# Engineering a nanobody against a DUF1330 domain-containing protein

The target is a DUF1330 domain-containing protein from Pseudomonadota: MTAYVIFDVDIRDPKQYQEFISGVKPAVEAAGAKYLARGGAHKVYEGDWEPRRIVLLEFPSVAAWESFYNGATYQGLKSIRDACSSARLVSVEGLG

The starting binder is a nanobody (VHH): DVQLVESGGGLVQAGGSLRLSCAASGFIGDALFMYWGRQAPGKGREWVSGILTKSGTTAYASSVKGRFTISRDNAKNTLYLQMNNLKPEDTALYYCARLDRDEGPFEYWGQGTQVTVSS

This is the structural model for those sequences.
Amino acid sequence: MTAYVIFDVDIRDPKQYQEFISGVKPAVEAAGAKYLARGGAHKVYEGDWEPRRIVLLEFPSVAAWESFYNGATYQGLKSIRDACSSARLVSVEGLG
Amino acid sequence: DVQLVESGGGLVQAGGSLRLSCAASGFIGDALFMYWGRQAPGKGREWVSGILTKSGTTAYASSVKGRFTISRDNAKNTLYLQMNNLKPEDTALYYCARLDRDEGPFEYWGQGTQVTVSS
Repeated sequence: MTAYVIFDVDIRDPKQYQEFISGVKPAVEAAGAKYLARGGAHKVYEGDWEPRRIVLLEFPSVAAWESFYNGATYQGLKSIRDACSSARLVSVEGLG
Repeated sequence: DVQLVESGGGLVQAGGSLRLSCAASGFIGDALFMYWGRQAPGKGREWVSGILTKSGTTAYASSVKGRFTISRDNAKNTLYLQMNNLKPEDTALYYCARLDRDEGPFEYWGQGTQVTVSS
């Protein structure tokens, strides 16, 4: 069952964040995932939430996502990201 | 072709200190991110500390923050981990890792150096 992961990232230090995103892309792809959206233009149509930078990933499964999330490589990159940004993220199981 | 060789491990009493080194064959200034990880017997790999090589920004796992310090010497092409106030739970095989840009191999690991902390 395919899994999708949604990130909403509020960037505090754009220069440091740019360095991080160059490293995270190959790690995501080596885990078997695809970027479906990566900081593209977005617009809020309803609700009072204000997402900043939206990233949408597709993983082969929730298990694959969780294995990547808990791995040493991602946890190291996450610690760097957290120094220069704030993130909210959620996984959701897809239909296929 | 990047090779990473760790050294400086050994047996040390609790409360003691060790300094680990990671010698790299490729220029470490070209890496995006370098980090130390560790693996205790029967456990998965755990991230310990990392450094963004361009900015020099460092980060630490909560279990080692305040006790361990990551640093580098670009002239010697070496990454370091200063480990102070060592505890038995720090016993593990310590390895360094390097992430490069999107082009070519993105991640390299060394074989590791053993750290054993006796109580």

The site spans two helical stretches of the target. One contributes Gln16, Glu19, Phe20, Ser22, Gly23, Pro26, Ala27, Glu29 and Ala30, and the other Ala72, Thr73, Gly76, Leu77, Ser79 and Ile80. Numbering is sequential along each chain and follows no antibody scheme.

Each candidate makes one or more swaps in the current lead, the best design up to that point. All structures and effects on binding here are computational predictions, not measurements.

## Side chains of the three binding loops

The first candidate, F33Y in CDR1, is expected to reduce affinity. It adds a hydroxyl to an aromatic ring, but neither this candidate nor the starting design can be placed reliably on the target, so contacts offer no explanation.

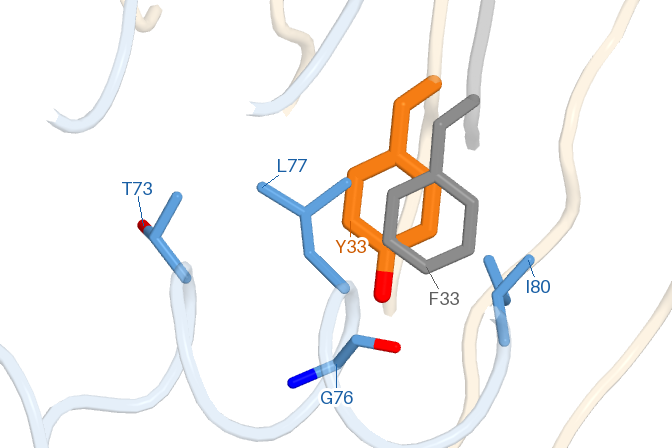
The F33Y swap, with the old side chain in gray, the new one in orange, and target residues Thr73, Gly76, Leu77 and Ile80 in blue. Here and below, any dashes link polar atoms that lie close in one sampled model; a bond that most other predictions lack is treated as absent in the text.

With F106S in CDR3, predicted affinity decreases. A large hydrophobic ring gives way to a small polar group. Lost nonpolar surface is a possible cause, although the binding geometry is uncertain both before and after.

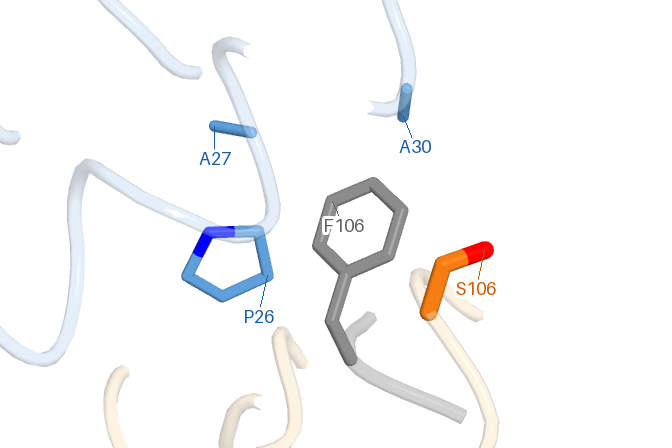
The F106S swap with target residues Pro26, Ala27 and Ala30.

Combining L32T in CDR1 with L52H and T57S in CDR2 is predicted to be deleterious. Two leucines become more polar residues and a threonine loses its methyl group. There is still no dependable model of the complex, and this result cannot divide the blame among the swaps.

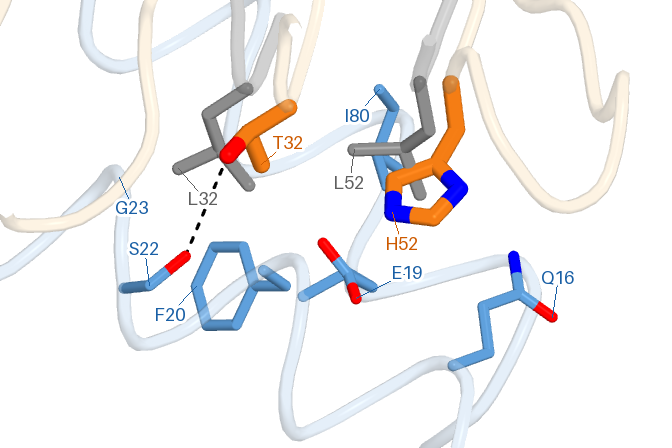
The L52H and L32T swaps with target residues Gln16, Glu19, Phe20, Ser22, Gly23 and Ile80.

Tried alone, T57S is expected to reduce affinity. Serine keeps the hydroxyl, which suggests that threonine's methyl group or branched shape is useful here, though no reliable contacts are available to confirm it.

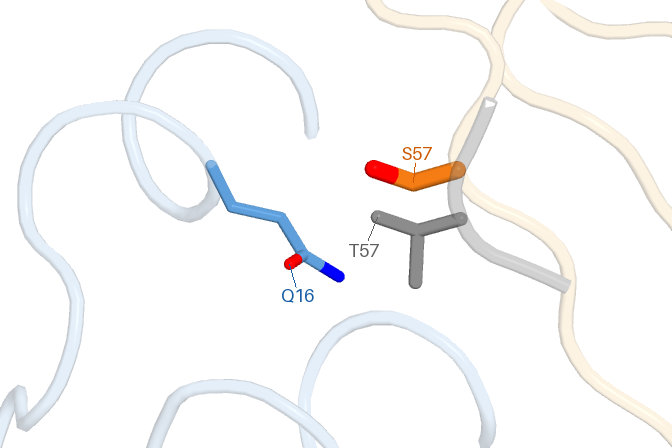
The T57S swap with target residue Gln16.

Back in CDR3, F106D is predicted to be deleterious. The binder's placement remains unresolved. Aspartate, like serine, is much smaller and more polar than phenylalanine, and neither seems a good replacement in this background.

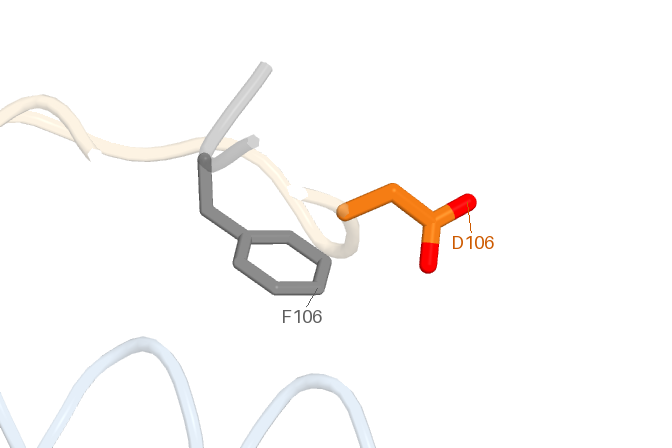
The F106D swap, with the old binder laid onto the new pose and no target residue close enough to draw.

When CDR2 receives S55N, predicted affinity decreases. A small hydroxyl side chain becomes a bulkier amide, but without a trustworthy complex the cause stays open. The starting design is still the current lead.

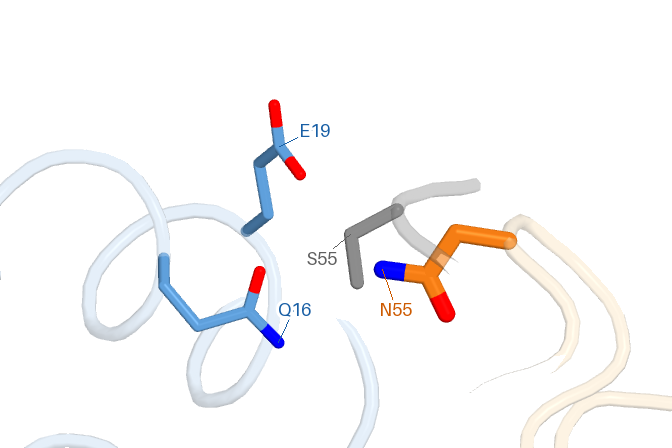
The S55N swap with target residues Gln16 and Glu19.

## CDR3 and the helix around target Pro26

The CDR3 swap D102S is expected to enhance affinity, and this candidate becomes the current lead. The binder now takes up a defined position on the target, yet Ser102 itself makes no persistent contact. The benefit may be indirect, with removal of the negative charge altering the loop's shape or electrostatics.

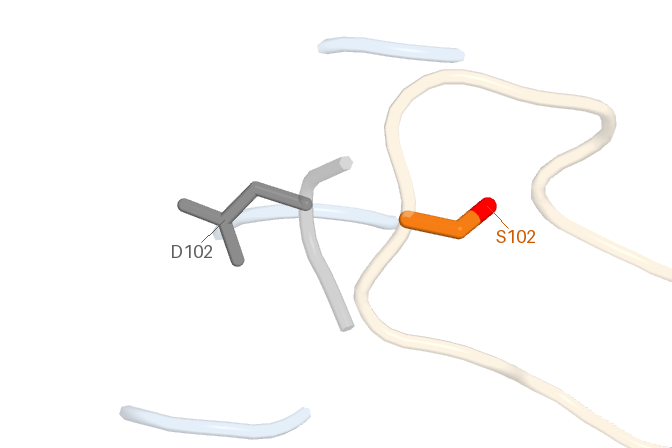
The D102S swap, with the old binder laid onto the new pose and no target residue near enough to show.

On this new lead, F106R is predicted to be deleterious. The binder's Phe106 rests against target Pro26, Ala27 and Ala30, a nonpolar patch well suited to an aromatic ring. With arginine, the complex is no longer modelled reliably. This lead appears to depend on the ring, in keeping with the serine and aspartate results.

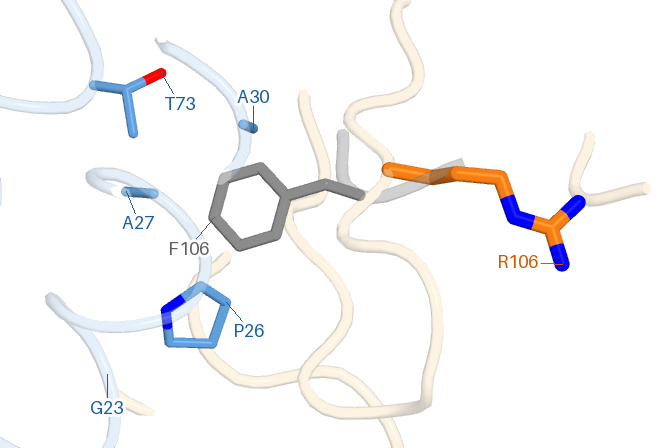
The F106R swap with target residues Gly23, Pro26, Ala27, Ala30 and Thr73.

In the same loop, R101S is predicted to be neutral. Arg101 has no consistent partner on the target, and serine only grazes target Ser22 and Pro26. Little seems to be lost or gained, and the current lead keeps its arginine.

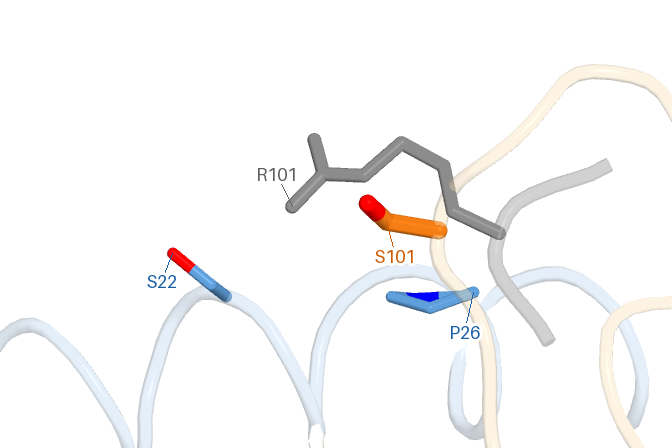
The R101S swap with target residues Ser22 and Pro26.

## The nonpolar surface across both helices

With L52H in CDR2, predicted affinity decreases sharply. The binder's Leu52 lies against target Glu19 and Ile80, whereas the histidine candidate has no dependable placement. Leucine probably suits both the isoleucine and the hydrocarbon stem of the glutamate, where a flat, polar imidazole would fit poorly.

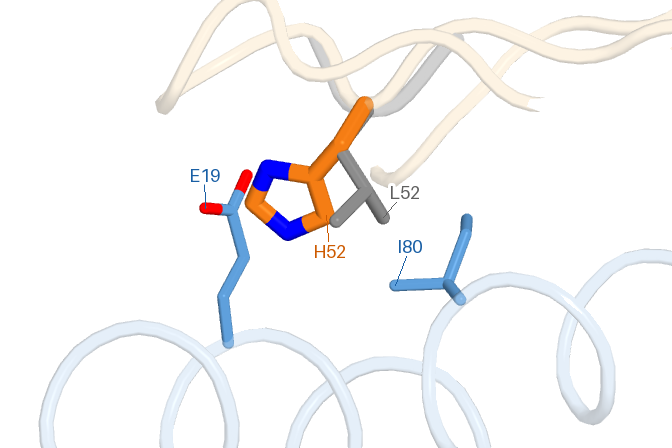
The L52H swap, with the variant laid onto the earlier design's pose beside target residues Glu19 and Ile80.

A candidate joining I28T and F33Y in CDR1 to F106R in CDR3 is expected to reduce affinity. In the current lead, Ile28 has no lasting contact, Phe33 sits against target Gly76, Leu77 and Ile80, and Phe106 covers target Pro26, Ala27 and Ala30. After the swaps, the binding geometry becomes uncertain. F106R could be responsible, given its result alone, but the other two effects cannot be separated.

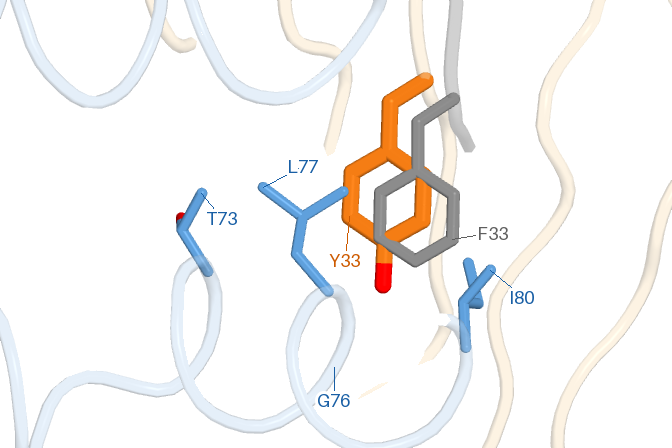
The F33Y swap within this combination, with target residues Thr73, Gly76, Leu77 and Ile80.

A candidate joining L32P in CDR1 and T58I in CDR2 to F106R is expected to enhance affinity greatly, and all three swaps enter the current lead. Where Leu32 only brushes target Ser22, Gly23 and Pro26, the new Pro32 packs against Pro26. Binder position 58 has no regular target contact before or after. Arg106 gives up the phenylalanine's packing and just reaches target Ala30.

Other contacts shift as well. The binder's Leu99 now covers target Pro26 and Ala27, and its Ser55 trades a backbone hydrogen bond to target Glu19 for packing against that residue. One reading is that Pro32 and Leu99 take over the nonpolar patch and make Phe106 dispensable, but this candidate alone cannot assign credit to any swap.

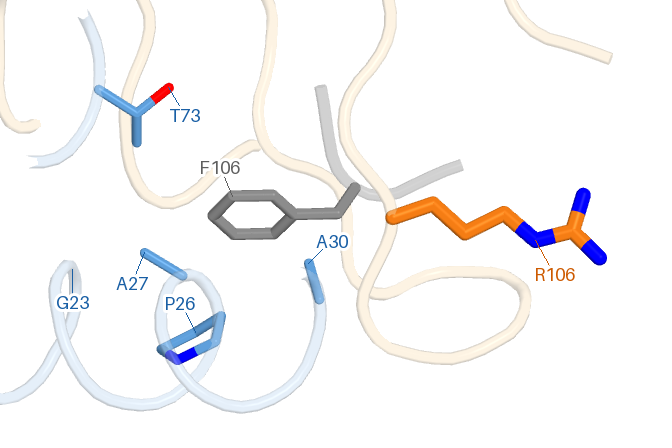
The F106R swap within this combination, with target residues Gly23, Pro26, Ala27, Ala30 and Thr73.

Applied to this lead, F33Y is predicted to be beneficial and is carried forward. Phe33 contacts target Gly76 and Leu77, while Tyr33 keeps only Leu77, and the binder's framework residue Trp47 loses its contact with target Gln75. These losses do not explain the gain. The same swap is predicted to be deleterious in the starting design, so its value evidently depends on the surrounding sequence.

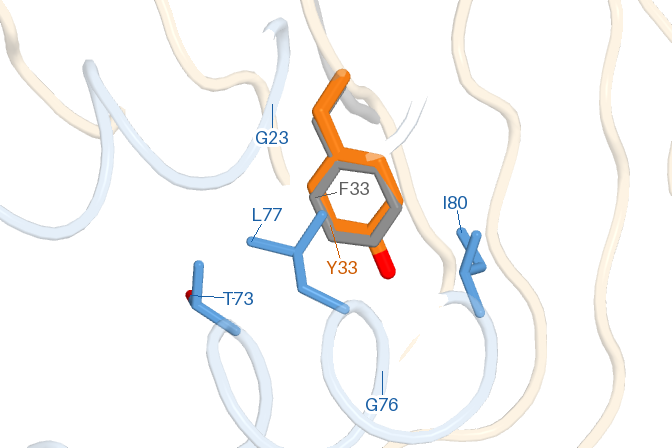
The F33Y swap with target residues Gly23, Thr73, Gly76, Leu77 and Ile80.

## CDR2 beside target Glu19

The swap T57D is predicted to be strongly deleterious. The binder's Thr57 forms a hydrogen bond to target Glu19. Aspartate loses that bond and makes only glancing contact with target Gln16 and Ile80. A like-charge approach between binder Arg101 and target Lys25 also disappears, but any relief is apparently too small to compensate.

A hydroxyl can donate a hydrogen bond to glutamate, whereas a charged aspartate cannot and is likely to be repelled. Since serine also fares worse than threonine in the starting design, this position may need the branched shape as well as the hydroxyl. Thr57 stays.

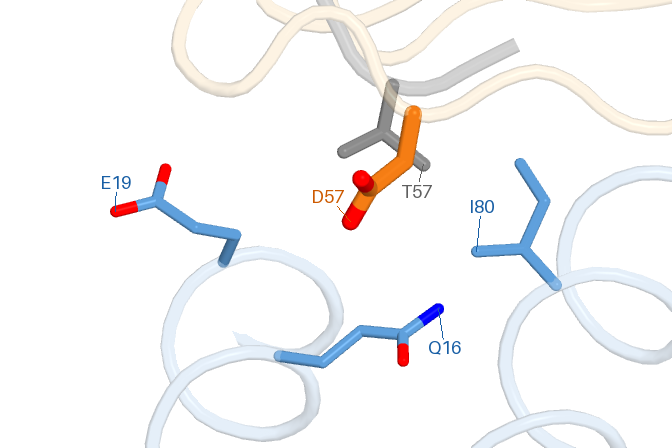
The T57D swap with target residues Gln16, Glu19 and Ile80.

## CDR1 and its neighbors on the target

With I28T, predicted affinity increases, and the candidate becomes the current lead. Neither isoleucine nor threonine holds a contact with the target, but the binder's Tyr33 gains packing against target Thr73. The smaller, more polar residue may let CDR1 settle differently, which would help the tyrosine indirectly.

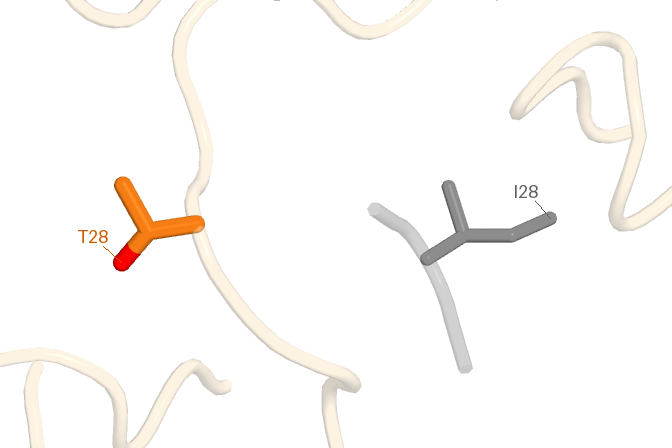
The I28T swap, with the old binder laid onto the new pose and no target residue within drawing range.

The reversion P32L is expected to reduce affinity substantially, so proline is retained. Both residues pack against target Pro26, but with leucine the binder's Arg101 loses its own contact with that residue. This candidate isolates one member of the earlier triple swap and shows that Pro32 matters in the current lead. Proline restricts the backbone, so it may hold CDR1 in a useful shape that leucine cannot enforce.

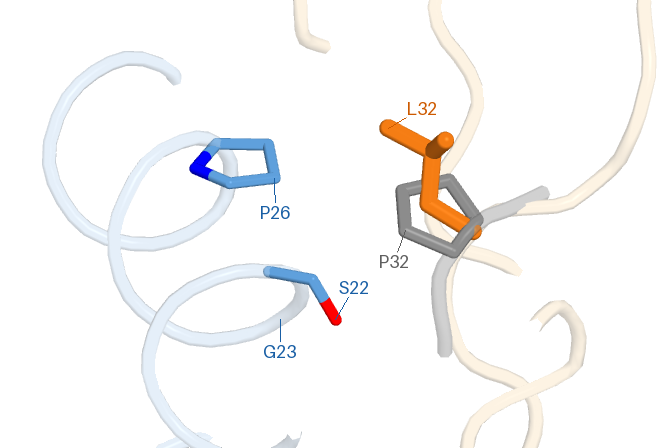
The P32L swap with target residues Ser22, Gly23 and Pro26.

The reversion Y33F is predicted to be deleterious, and tyrosine stays. Tyr33 lies against target Thr73 and Leu77, whereas phenylalanine contacts Gly76 and Leu77. In this background the hydroxylated ring may fit better beside the polar Thr73, although the modelled contact is packing and not a hydrogen bond.

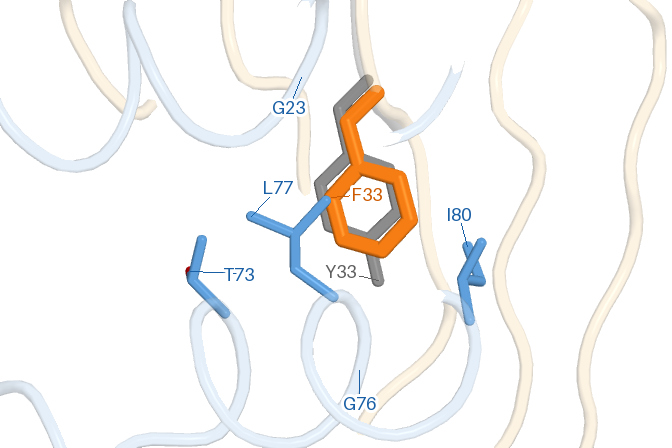
The Y33F swap with target residues Gly23, Thr73, Gly76, Leu77 and Ile80.

## The interface as a whole

The best design overall carries I28T, L32P, F33Y, T58I, D102S and F106R. Its interface is modelled with confidence, and its predicted affinity is far higher than that of the starting design.

Its sequence is: DVQLVESGGGLVQAGGSLRLSCAASGFTGDAPYMYWGRQAPGKGREWVSGILTKSGTIAYASSVKGRFTISRDNAKNTLYLQMNNLKPEDTALYYCARLDRSEGPREYWGQGTQVTVSS

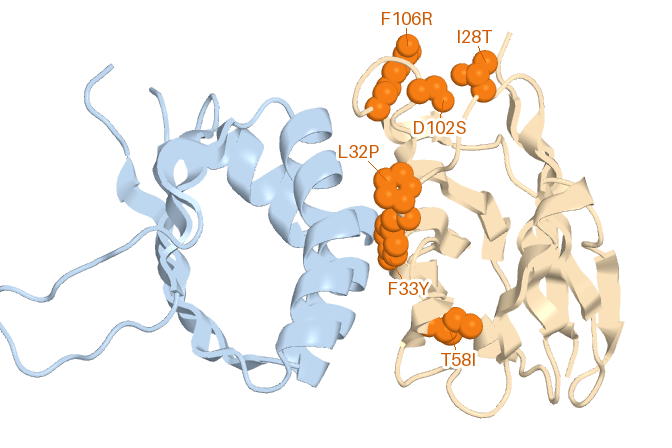
The whole final complex, with the target in pale blue, the binder in pale orange, and side chains that differ from the start as orange spheres.

The predictions favor a binder that covers the small nonpolar residues of both helices and adds a few hydrogen bonds. Target Pro26 is a focal point, contacted by the binder's Pro32, Leu99, Arg101 and Pro105. Leu99 extends to target Ala27, and Pro105 to Glu29 and Ala30. Among these binder residues, the rigid proline at position 32 has the strongest support.

On the other helix, the modelled interface relies on aromatic side chains. The binder's Tyr33 meets target Thr73 and Leu77, its Tyr35 meets Ala72 and Thr73, and its Trp47 covers Ala72, Gly76 and Ser79. Binder Tyr35 and Glu107 also form hydrogen bonds to Thr73. Of this group, only position 33 is tested by swaps.

CDR2 bridges the helices. Here the predictions favor an aliphatic leucine at position 52, against target Glu19 and Ile80, and a threonine at 57 to bond with Glu19. The binder's small Ser55 and Ala59 complete the packing on Glu19 and Ile80, respectively. Away from direct contact, uncharged polar residues are preferred at binder positions 28 and 102.

The swaps to avoid most, by these predictions, are histidine at 52, aspartate at 57 and a return to leucine at 32. Removing Phe106 is also disfavored on its own, and is tolerated only in designs where Pro32 and Leu99 cover the patch around target Pro26.